Biochemist: The target is FlbD, a bacterial flagellar protein, and the binder is a nanobody.

Target sequence: MIKLKRINGTEFLLNPDMIMQVEARPDTVITLSDETKYVVADSVDEVYDKIVQFRADILTRYRKDYKNNIAKE

Starting nanobody: QVQLVETGGGSVQAGDSLTLSCAASERTFRLLSVGWYRQVPGKEREPVAALIVSKDKTNYADSVEGRFTISRDNAKNTMYLRMSSLKPEDTAVYYCAAIFRDSSGRLYMYWGQGTQVTVSS

Here is the predicted structure of the unmutated complex.
């Protein structure tokens, strides 16, 4: 899940795997695979950075958790 | 519209190697990142490897580290997953997913249709 902010200031969590398209018009519009749209305060570049960081964190989080559990034994 | 096509799957024996390919139909969009995922029936799709092009950074799941290598051919908009020392546990449908940017700055996120990899003991 990534945390995004609506233009009214409220926050929400979104599964980035559902995202098909992100564009500025001029606010950022996120379009999902089911054609649902969100208008967010995050910039297009901020949304991209959150997506790739989330994907990287999943891979490295499994690695860290495994090593940490072994070390605690 | 960009289409992603996976190829290179098949049935092999434990210890064998396979290389999966993921080719994009659109050549004018800029590739920003690519990932490989796999899914076993009845389980959630799991990430296997990721490449962030702008940072030249790769990440791997612990279960495949040292055995799988993600790469790309800069000239072809083609992405690869080289899989060596395959195990029966690697049996799954493998998907590529990519993020592209068009000339207007719009992001597109696409998934391939998947390719089956089966590893027999």
């Amino acid at each position: 899940m990534i945390k995004l902010k609506r233009i009214n200031g409220t926050e929400f969590l979104l599964n980035p795997d559902m995202i098909m398209q992100v564009e500025a018009r001029p606010d950022t519009v996120i379009t999902l695979s089911d054609e649902t749209k969100y208008v967010v305060a995050d910039s297009v570049d901020e949304v991209y950075d959150k997506i790739v960081q989330f994907r990287a964190d999943i891979l490295t989080r499994y690695r860290k958790d495994y090593k940490n559990n072994i070390a605690k034994e | 519209q960009v289409q992603l096509v996976e190829t290179g799957g098949g049935s092999v024996q434990a210890g064998d190697s396979l290389t999966l390919s993921c080719a994009a139909s659109e050549r004018t969009f800029r590739l920003l990142s690519v990932g490989w995922y796999r899914q076993v029936p009845g389980k959630e799709r799991e990430p296997v490897a990721a490449l962030i092009v702008s940072k030249d950074k790769t990440n791997y799941a612990d279960s495949v580290e040292g055995r799988f290598t993600i790469s790309r051919d800069n000239a072809k908009n083609t992405m690869y997953l080289r899989m060596s020392s395959l195990k029966p546990e690697d049996t799954a449908v493998y998907y590529c997913a990519a993020i592209f940017r068009d000339s207007s700055g719009r992001l597109y996120m696409y998934w391939g249709q998947g390719t089956q990899v089966t590893v027999s003991s």

What does the site look like?

Structural biologist: It combines a strand, target M20 to E23, with a helical face that includes D45, Y48, V52, R55 and L59. The nanobody's CDR3 pairs with the strand through backbone hydrogen bonds, and all three CDRs and the framework meet the helix. Numbering is sequential along each chain, with no antibody scheme. Every structure and binding outcome here is computed rather than measured.

Biochemist: What happens with the nanobody edits I99M and L107Y?

Structural biologist: Both are in CDR3. I99 touches target Y48, and L107 lies against V22, V44 and Y48. The modelled interface deteriorates. M99 adds target I51, while Y107 hydrogen-bonds to D45 but stops packing against V22. That loss may outweigh the gains, though neither edit is isolated.

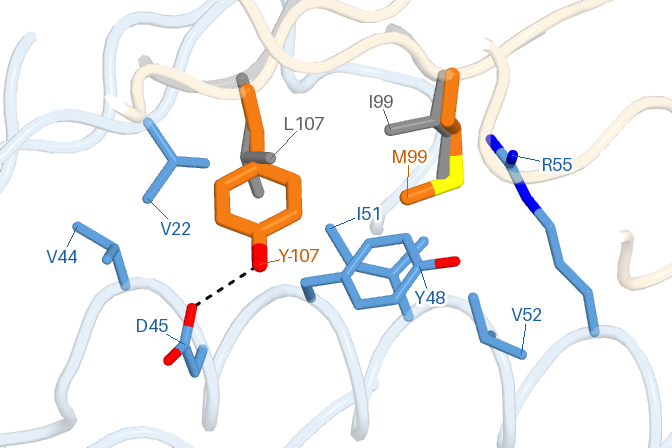
L107Y and I99M near target V22, D45, Y48 and I51, with old side chains gray, new ones orange and target residues blue. Here and below, any dashes link polar atoms that lie close in one sampled model; the text goes by what most predictions agree on, which may be fewer bonds.

Biochemist: How about Y108K with M109D?

Structural biologist: In CDR3, Y108 rests on target Q21, and M109 sits among I19, M20 and I51. This mutant is predicted to weaken binding greatly, and it has no reliable pose. Burying aspartate in a hydrophobic patch is a likely cost.

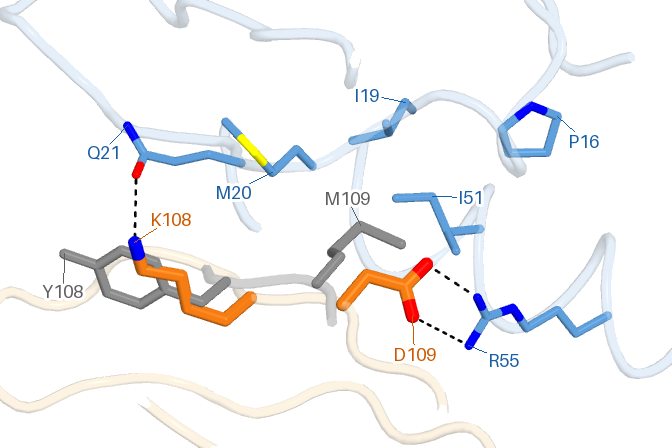
M109D and Y108K beside target I19, M20, Q21 and I51.

Biochemist: And M109D with R106K?

Structural biologist: R106, also in CDR3, touches target Q21 and forms a salt bridge with E23. The modelled interaction gets much weaker, with no dependable placement. Lysine keeps the charge, so suspicion again falls on aspartate at 109.

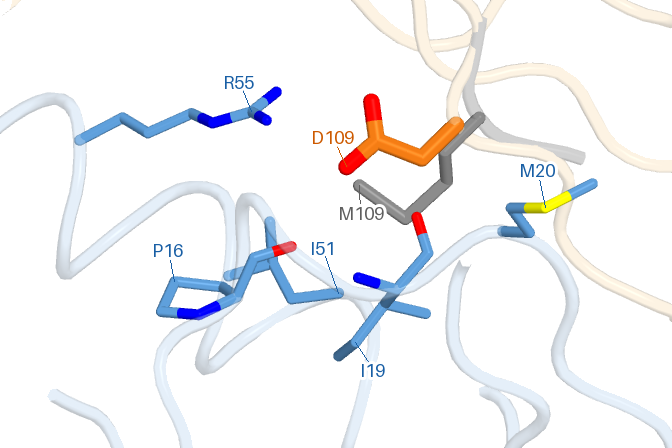
M109D laid onto the earlier pose, near target I19, M20 and I51.

Biochemist: What do L107I and M109F do?

Structural biologist: They alter the side chains facing target V22, V44 and Y48, and I19, M20 and I51, respectively. The pair is predicted to be deleterious. Both backbone hydrogen bonds survive, and F109 reaches target V22, but I107 no longer packs there. Shape probably matters as well as hydrophobicity.

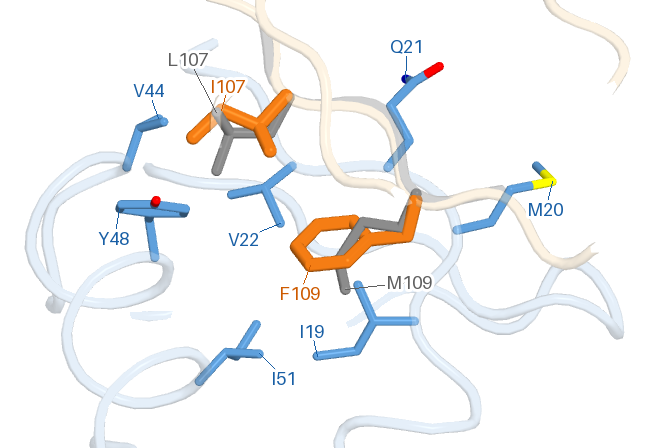
M109F and L107I among target I19, M20, V22, V44 and Y48.

Biochemist: What about L32F with I99V?

Structural biologist: L32 in CDR1 and I99 both lean on target Y48, and the L32 backbone hydrogen-bonds to it. The modelled interface deteriorates sharply. No trustworthy pose emerges, but enlarging one neighbour of that ring while shrinking another could spoil the fit.

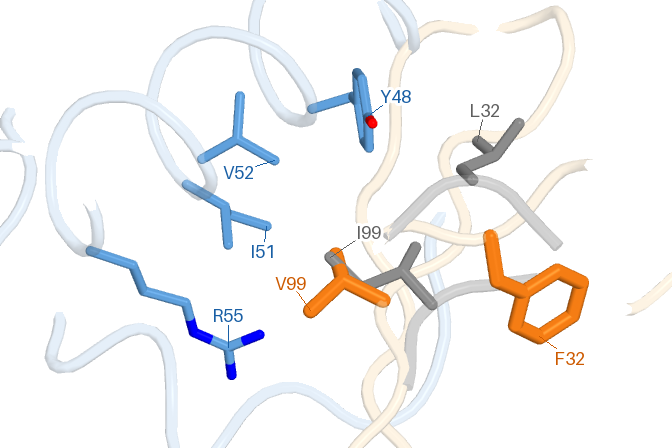
I99V and L32F laid onto the earlier pose, near target Y48, I51 and V52.

Biochemist: And L32Y with S33R?

Structural biologist: Next to L32 and its contact with target Y48, binder S33 only grazes Y48 and V52. These edits are predicted to be strongly deleterious, leaving the placement uncertain. Two larger side chains may crowd the helix.

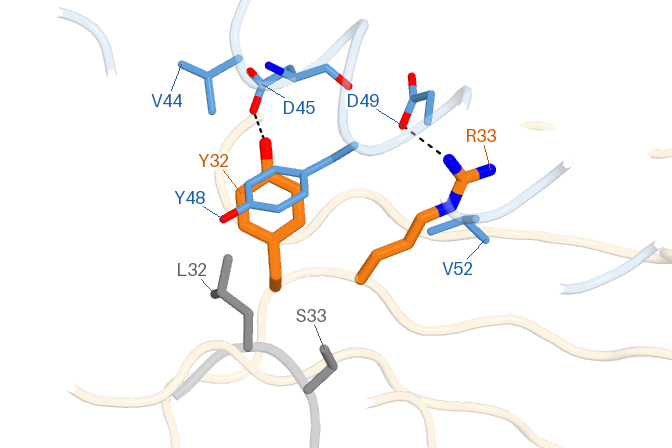
L32Y and S33R near target Y48, D49 and V52.

Biochemist: How does the mutant with L107K and Y108S fare?

Structural biologist: It replaces the leucine against target V22, V44 and Y48 and the ring against Q21. The modelled interaction gets far weaker, and new contacts cannot be assigned. Plausibly, lysine brings charge into a nonpolar spot while serine gives up packing surface.

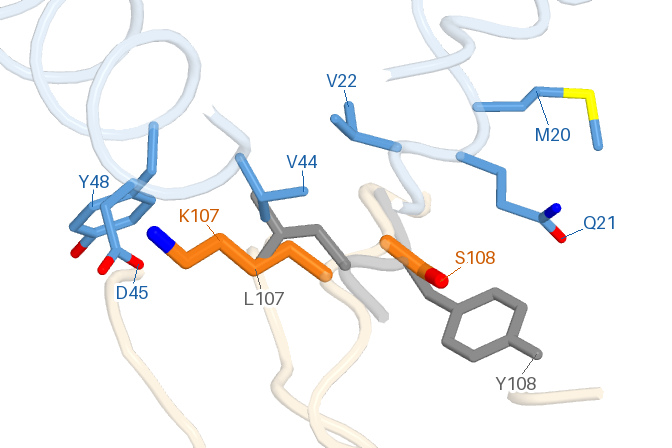
L107K and Y108S laid onto the earlier pose, near target Q21, V22, V44 and Y48.

Biochemist: What about S33R with N59S?

Structural biologist: S33 skims target Y48 and V52, and binder N59, in CDR2, touches target L59. Together the edits are predicted to weaken binding severely, with no settled pose. Both mutants carrying S33R fare badly, perhaps through its bulk or repulsion from target R55, but each has a second edit.

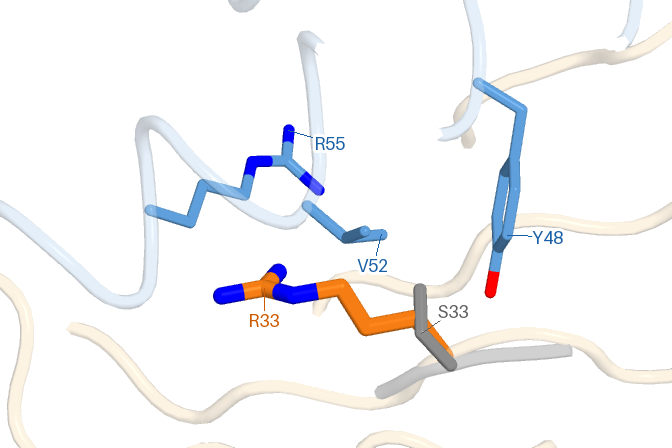
S33R laid onto the earlier pose, near target Y48, V52 and R55.

Biochemist: And G105V with Y108P?

Structural biologist: G105 in CDR3 just brushes target V44, while Y108 lies on Q21. Here the modelled interface deteriorates greatly, and the arrangement is unresolved. Losing glycine and adding proline both restrict the backbone, which could disrupt pairing with the target strand.

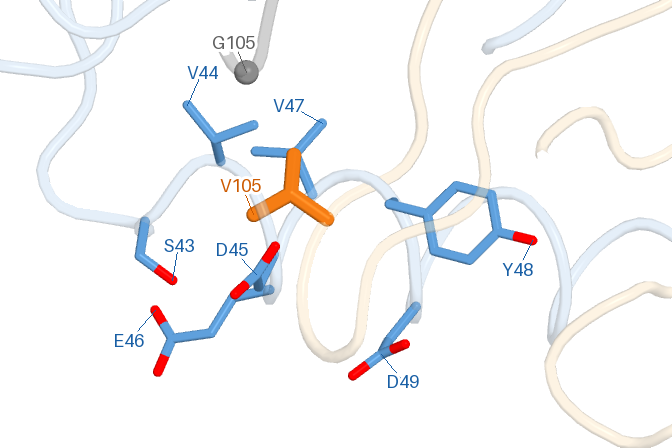
G105V laid onto the earlier pose, near target S43, V44 and D45.

Biochemist: What do N59I and R106K do?

Structural biologist: Binder N59 meets target L59, and R106 meets Q21 and E23. The modelled interface improves, making this mutant the running best. I59 contacts target A56 as well as L59, a nonpolar surface that should suit isoleucine. K106 keeps the E23 salt bridge and hydrogen-bonds to Q21, though it approaches the like charge of target R25. Either edit, or both, could be responsible.

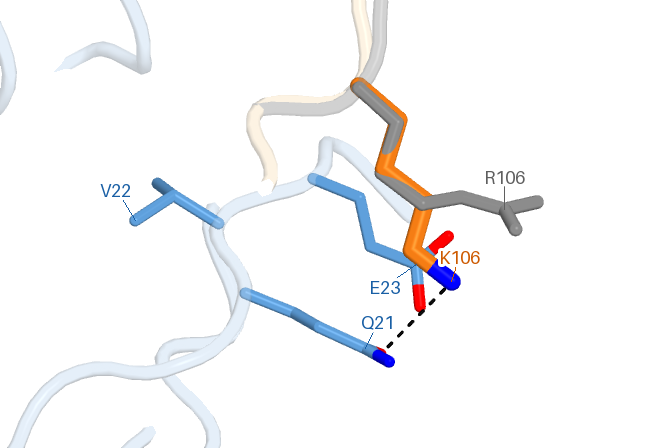
R106K beside target Q21, V22 and E23.

Biochemist: With those carried forward, what about L107M and Y108R?

Structural biologist: L107 still sits against target V22, V44 and Y48, and Y108 against Q21. Relative to the running best, the modelled interaction gets much weaker. M107 keeps leucine's contacts, but R108 hardly reaches target M20 and Q21. Binder K106 also loses its hydrogen bond to Q21, and framework W111 its contact with target D17. Losing the tyrosine may loosen this stretch.

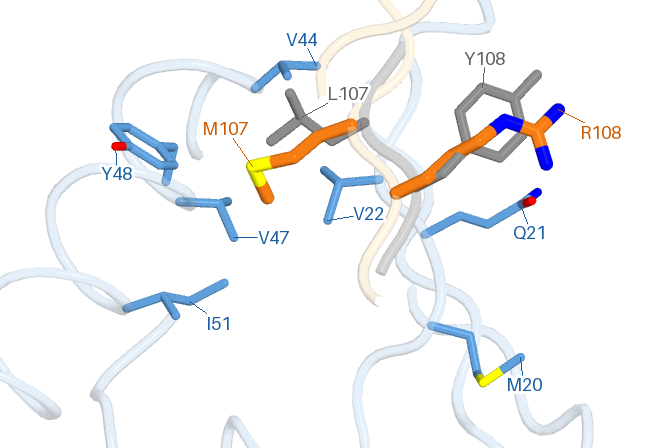
L107M and Y108R near target M20, Q21, V22, V44 and Y48.

Biochemist: How about S33P with R101M?

Structural biologist: S33 lightly touches target Y48 and V52, and R101 in CDR3 forms a salt bridge with D45. The combination is predicted to be highly deleterious and yields no convincing pose. Methionine cannot keep that bridge, and proline may distort CDR1.

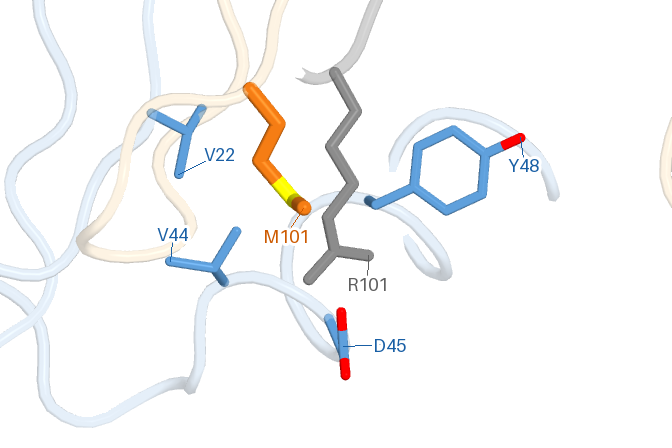
R101M laid onto the earlier pose, near target V44, D45 and Y48.

Biochemist: And S33D with M109I?

Structural biologist: S33 has those same glancing contacts, and M109 now rests on target I19 and M20. This mutant is predicted to strengthen binding and becomes the running best. D33 packs against target Y48 and forms a salt bridge with R55, while I109 preserves methionine's contacts. Binder P47 and A50 also gain contact with R55, and W111 with M20. The new charge pair is an appealing explanation, although its effect cannot be separated from that of M109I.

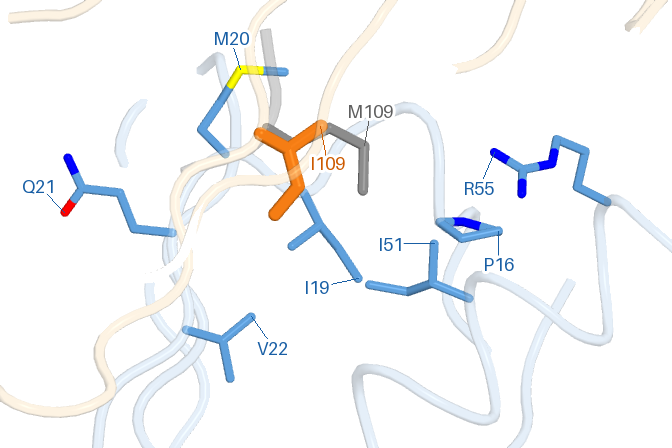
M109I among target I19, M20 and I51.

Biochemist: Keeping those too, what happens with R101L and I109R?

Structural biologist: R101 pairs with target D45, and I109 covers I19 and M20. The modelled interface deteriorates badly, with no reliable pose. The likely costs are a lost salt bridge and a charge pushed into the hydrophobic patch.

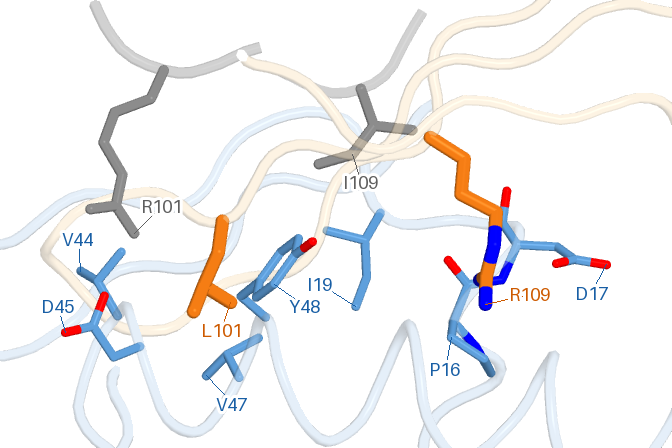
I109R and R101L laid onto the earlier pose, near target D17, I19 and D45.

Biochemist: What about L32W with R101E?

Structural biologist: These change the leucine on target Y48 and the arginine paired with D45. They are predicted to weaken binding greatly. The geometry is uncertain, but glutamate would probably repel D45, and tryptophan may be too large.

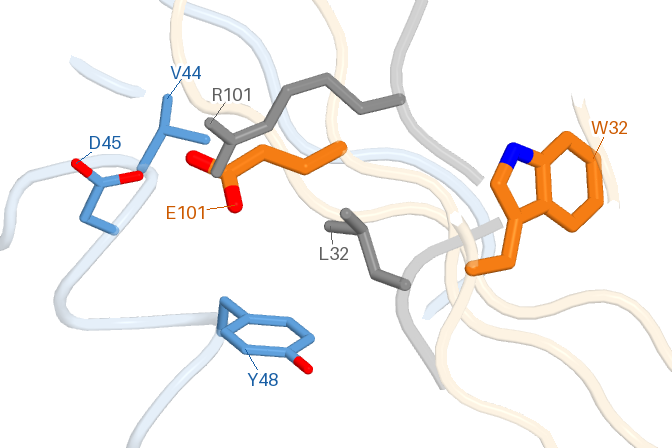
R101E and L32W laid onto the earlier pose, near target V44, D45 and Y48.

Biochemist: And I99V with R101S?

Structural biologist: I99 contacts target Y48, a helical turn from R101's partner, D45. The modelled interaction gets far weaker, again without a clear placement. Valine may reach Y48 less well, and serine gives up the charge. Every replacement of R101 fares badly, suggesting its bridge matters, though none comes alone.

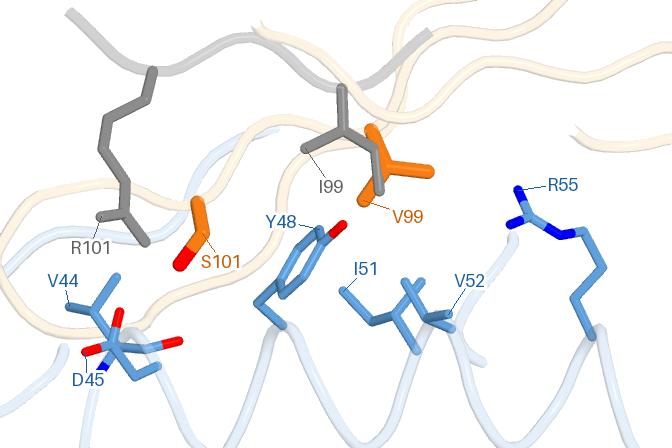
I99V and R101S laid onto the earlier pose, near target D45, Y48 and I51.

Biochemist: What do D33E and K57V do?

Structural biologist: D33 engages target Y48 and R55, whereas K57 in CDR2 has no consistent target contact. The pair is predicted to be deleterious, so the running best stands. E33 keeps the salt bridge but trades Y48 for V52, and V57 finds no steady partner. Binder Y37 gains a hydrogen bond to target R55, but P47 and A50 lose their packing there, and W111 loses M20. The longer acid may shift the fit.

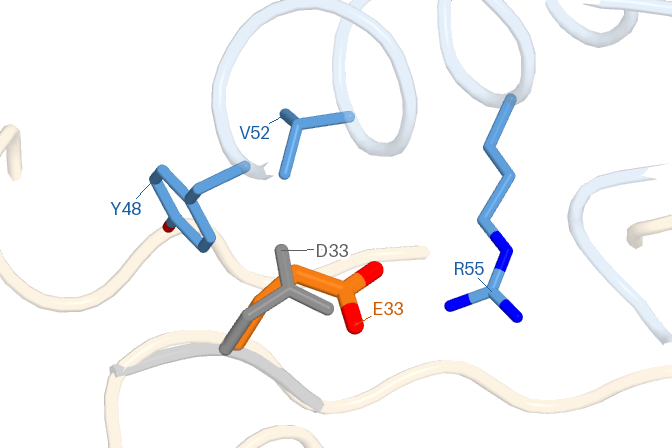
D33E beside target Y48, V52 and R55.

Biochemist: Which design comes out best overall?

Structural biologist: The one carrying S33D, N59I, R106K and M109I. Its modelled interface improves greatly over the start and is predicted with confidence.

Final nanobody: QVQLVETGGGSVQAGDSLTLSCAASERTFRLLDVGWYRQVPGKEREPVAALIVSKDKTIYADSVEGRFTISRDNAKNTMYLRMSSLKPEDTAVYYCAAIFRDSSGKLYIYWGQGTQVTVSS

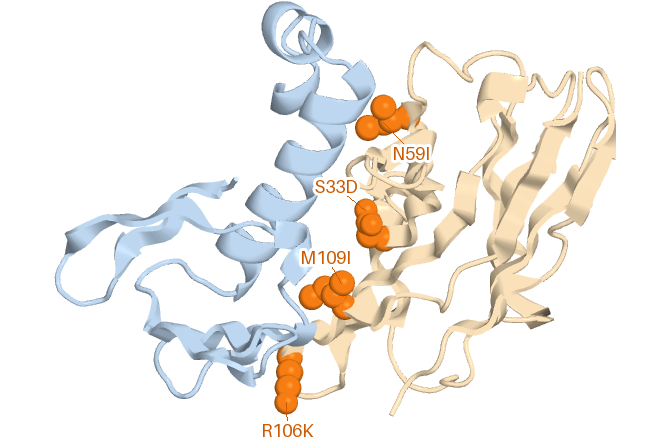
The whole final complex, with the target pale blue, the binder pale orange and side chains that differ from the start as orange spheres.

Biochemist: So what does this target want from a binder?

Structural biologist: Along the strand, the predictions favor a CDR3 whose backbone at 107 and 109 hydrogen-bonds to target V22 and M20. They favor leucine at 107, isoleucine or methionine at 109, tyrosine at 108 against target Q21, and a positive side chain at 106 for E23, with framework W111 covering D17 and M20.

Along the helix, they favor binder L32 and I99 around target Y48, arginine at 101 for D45, a short acid at 33 for R55, and isoleucine at 59 against A56 and L59. Binder P47, A50 and I52 complete that packing.

They disfavor charge at 107 or 109, aromatic bulk at 32, arginine at 33, proline in the pairing stretch, and loss of R101 or Y108. Even conservative swaps appear in mutants with weaker predicted binding, so shape deserves as much care as chemistry. Because the edits all come in pairs, each preference at a single position remains an inference.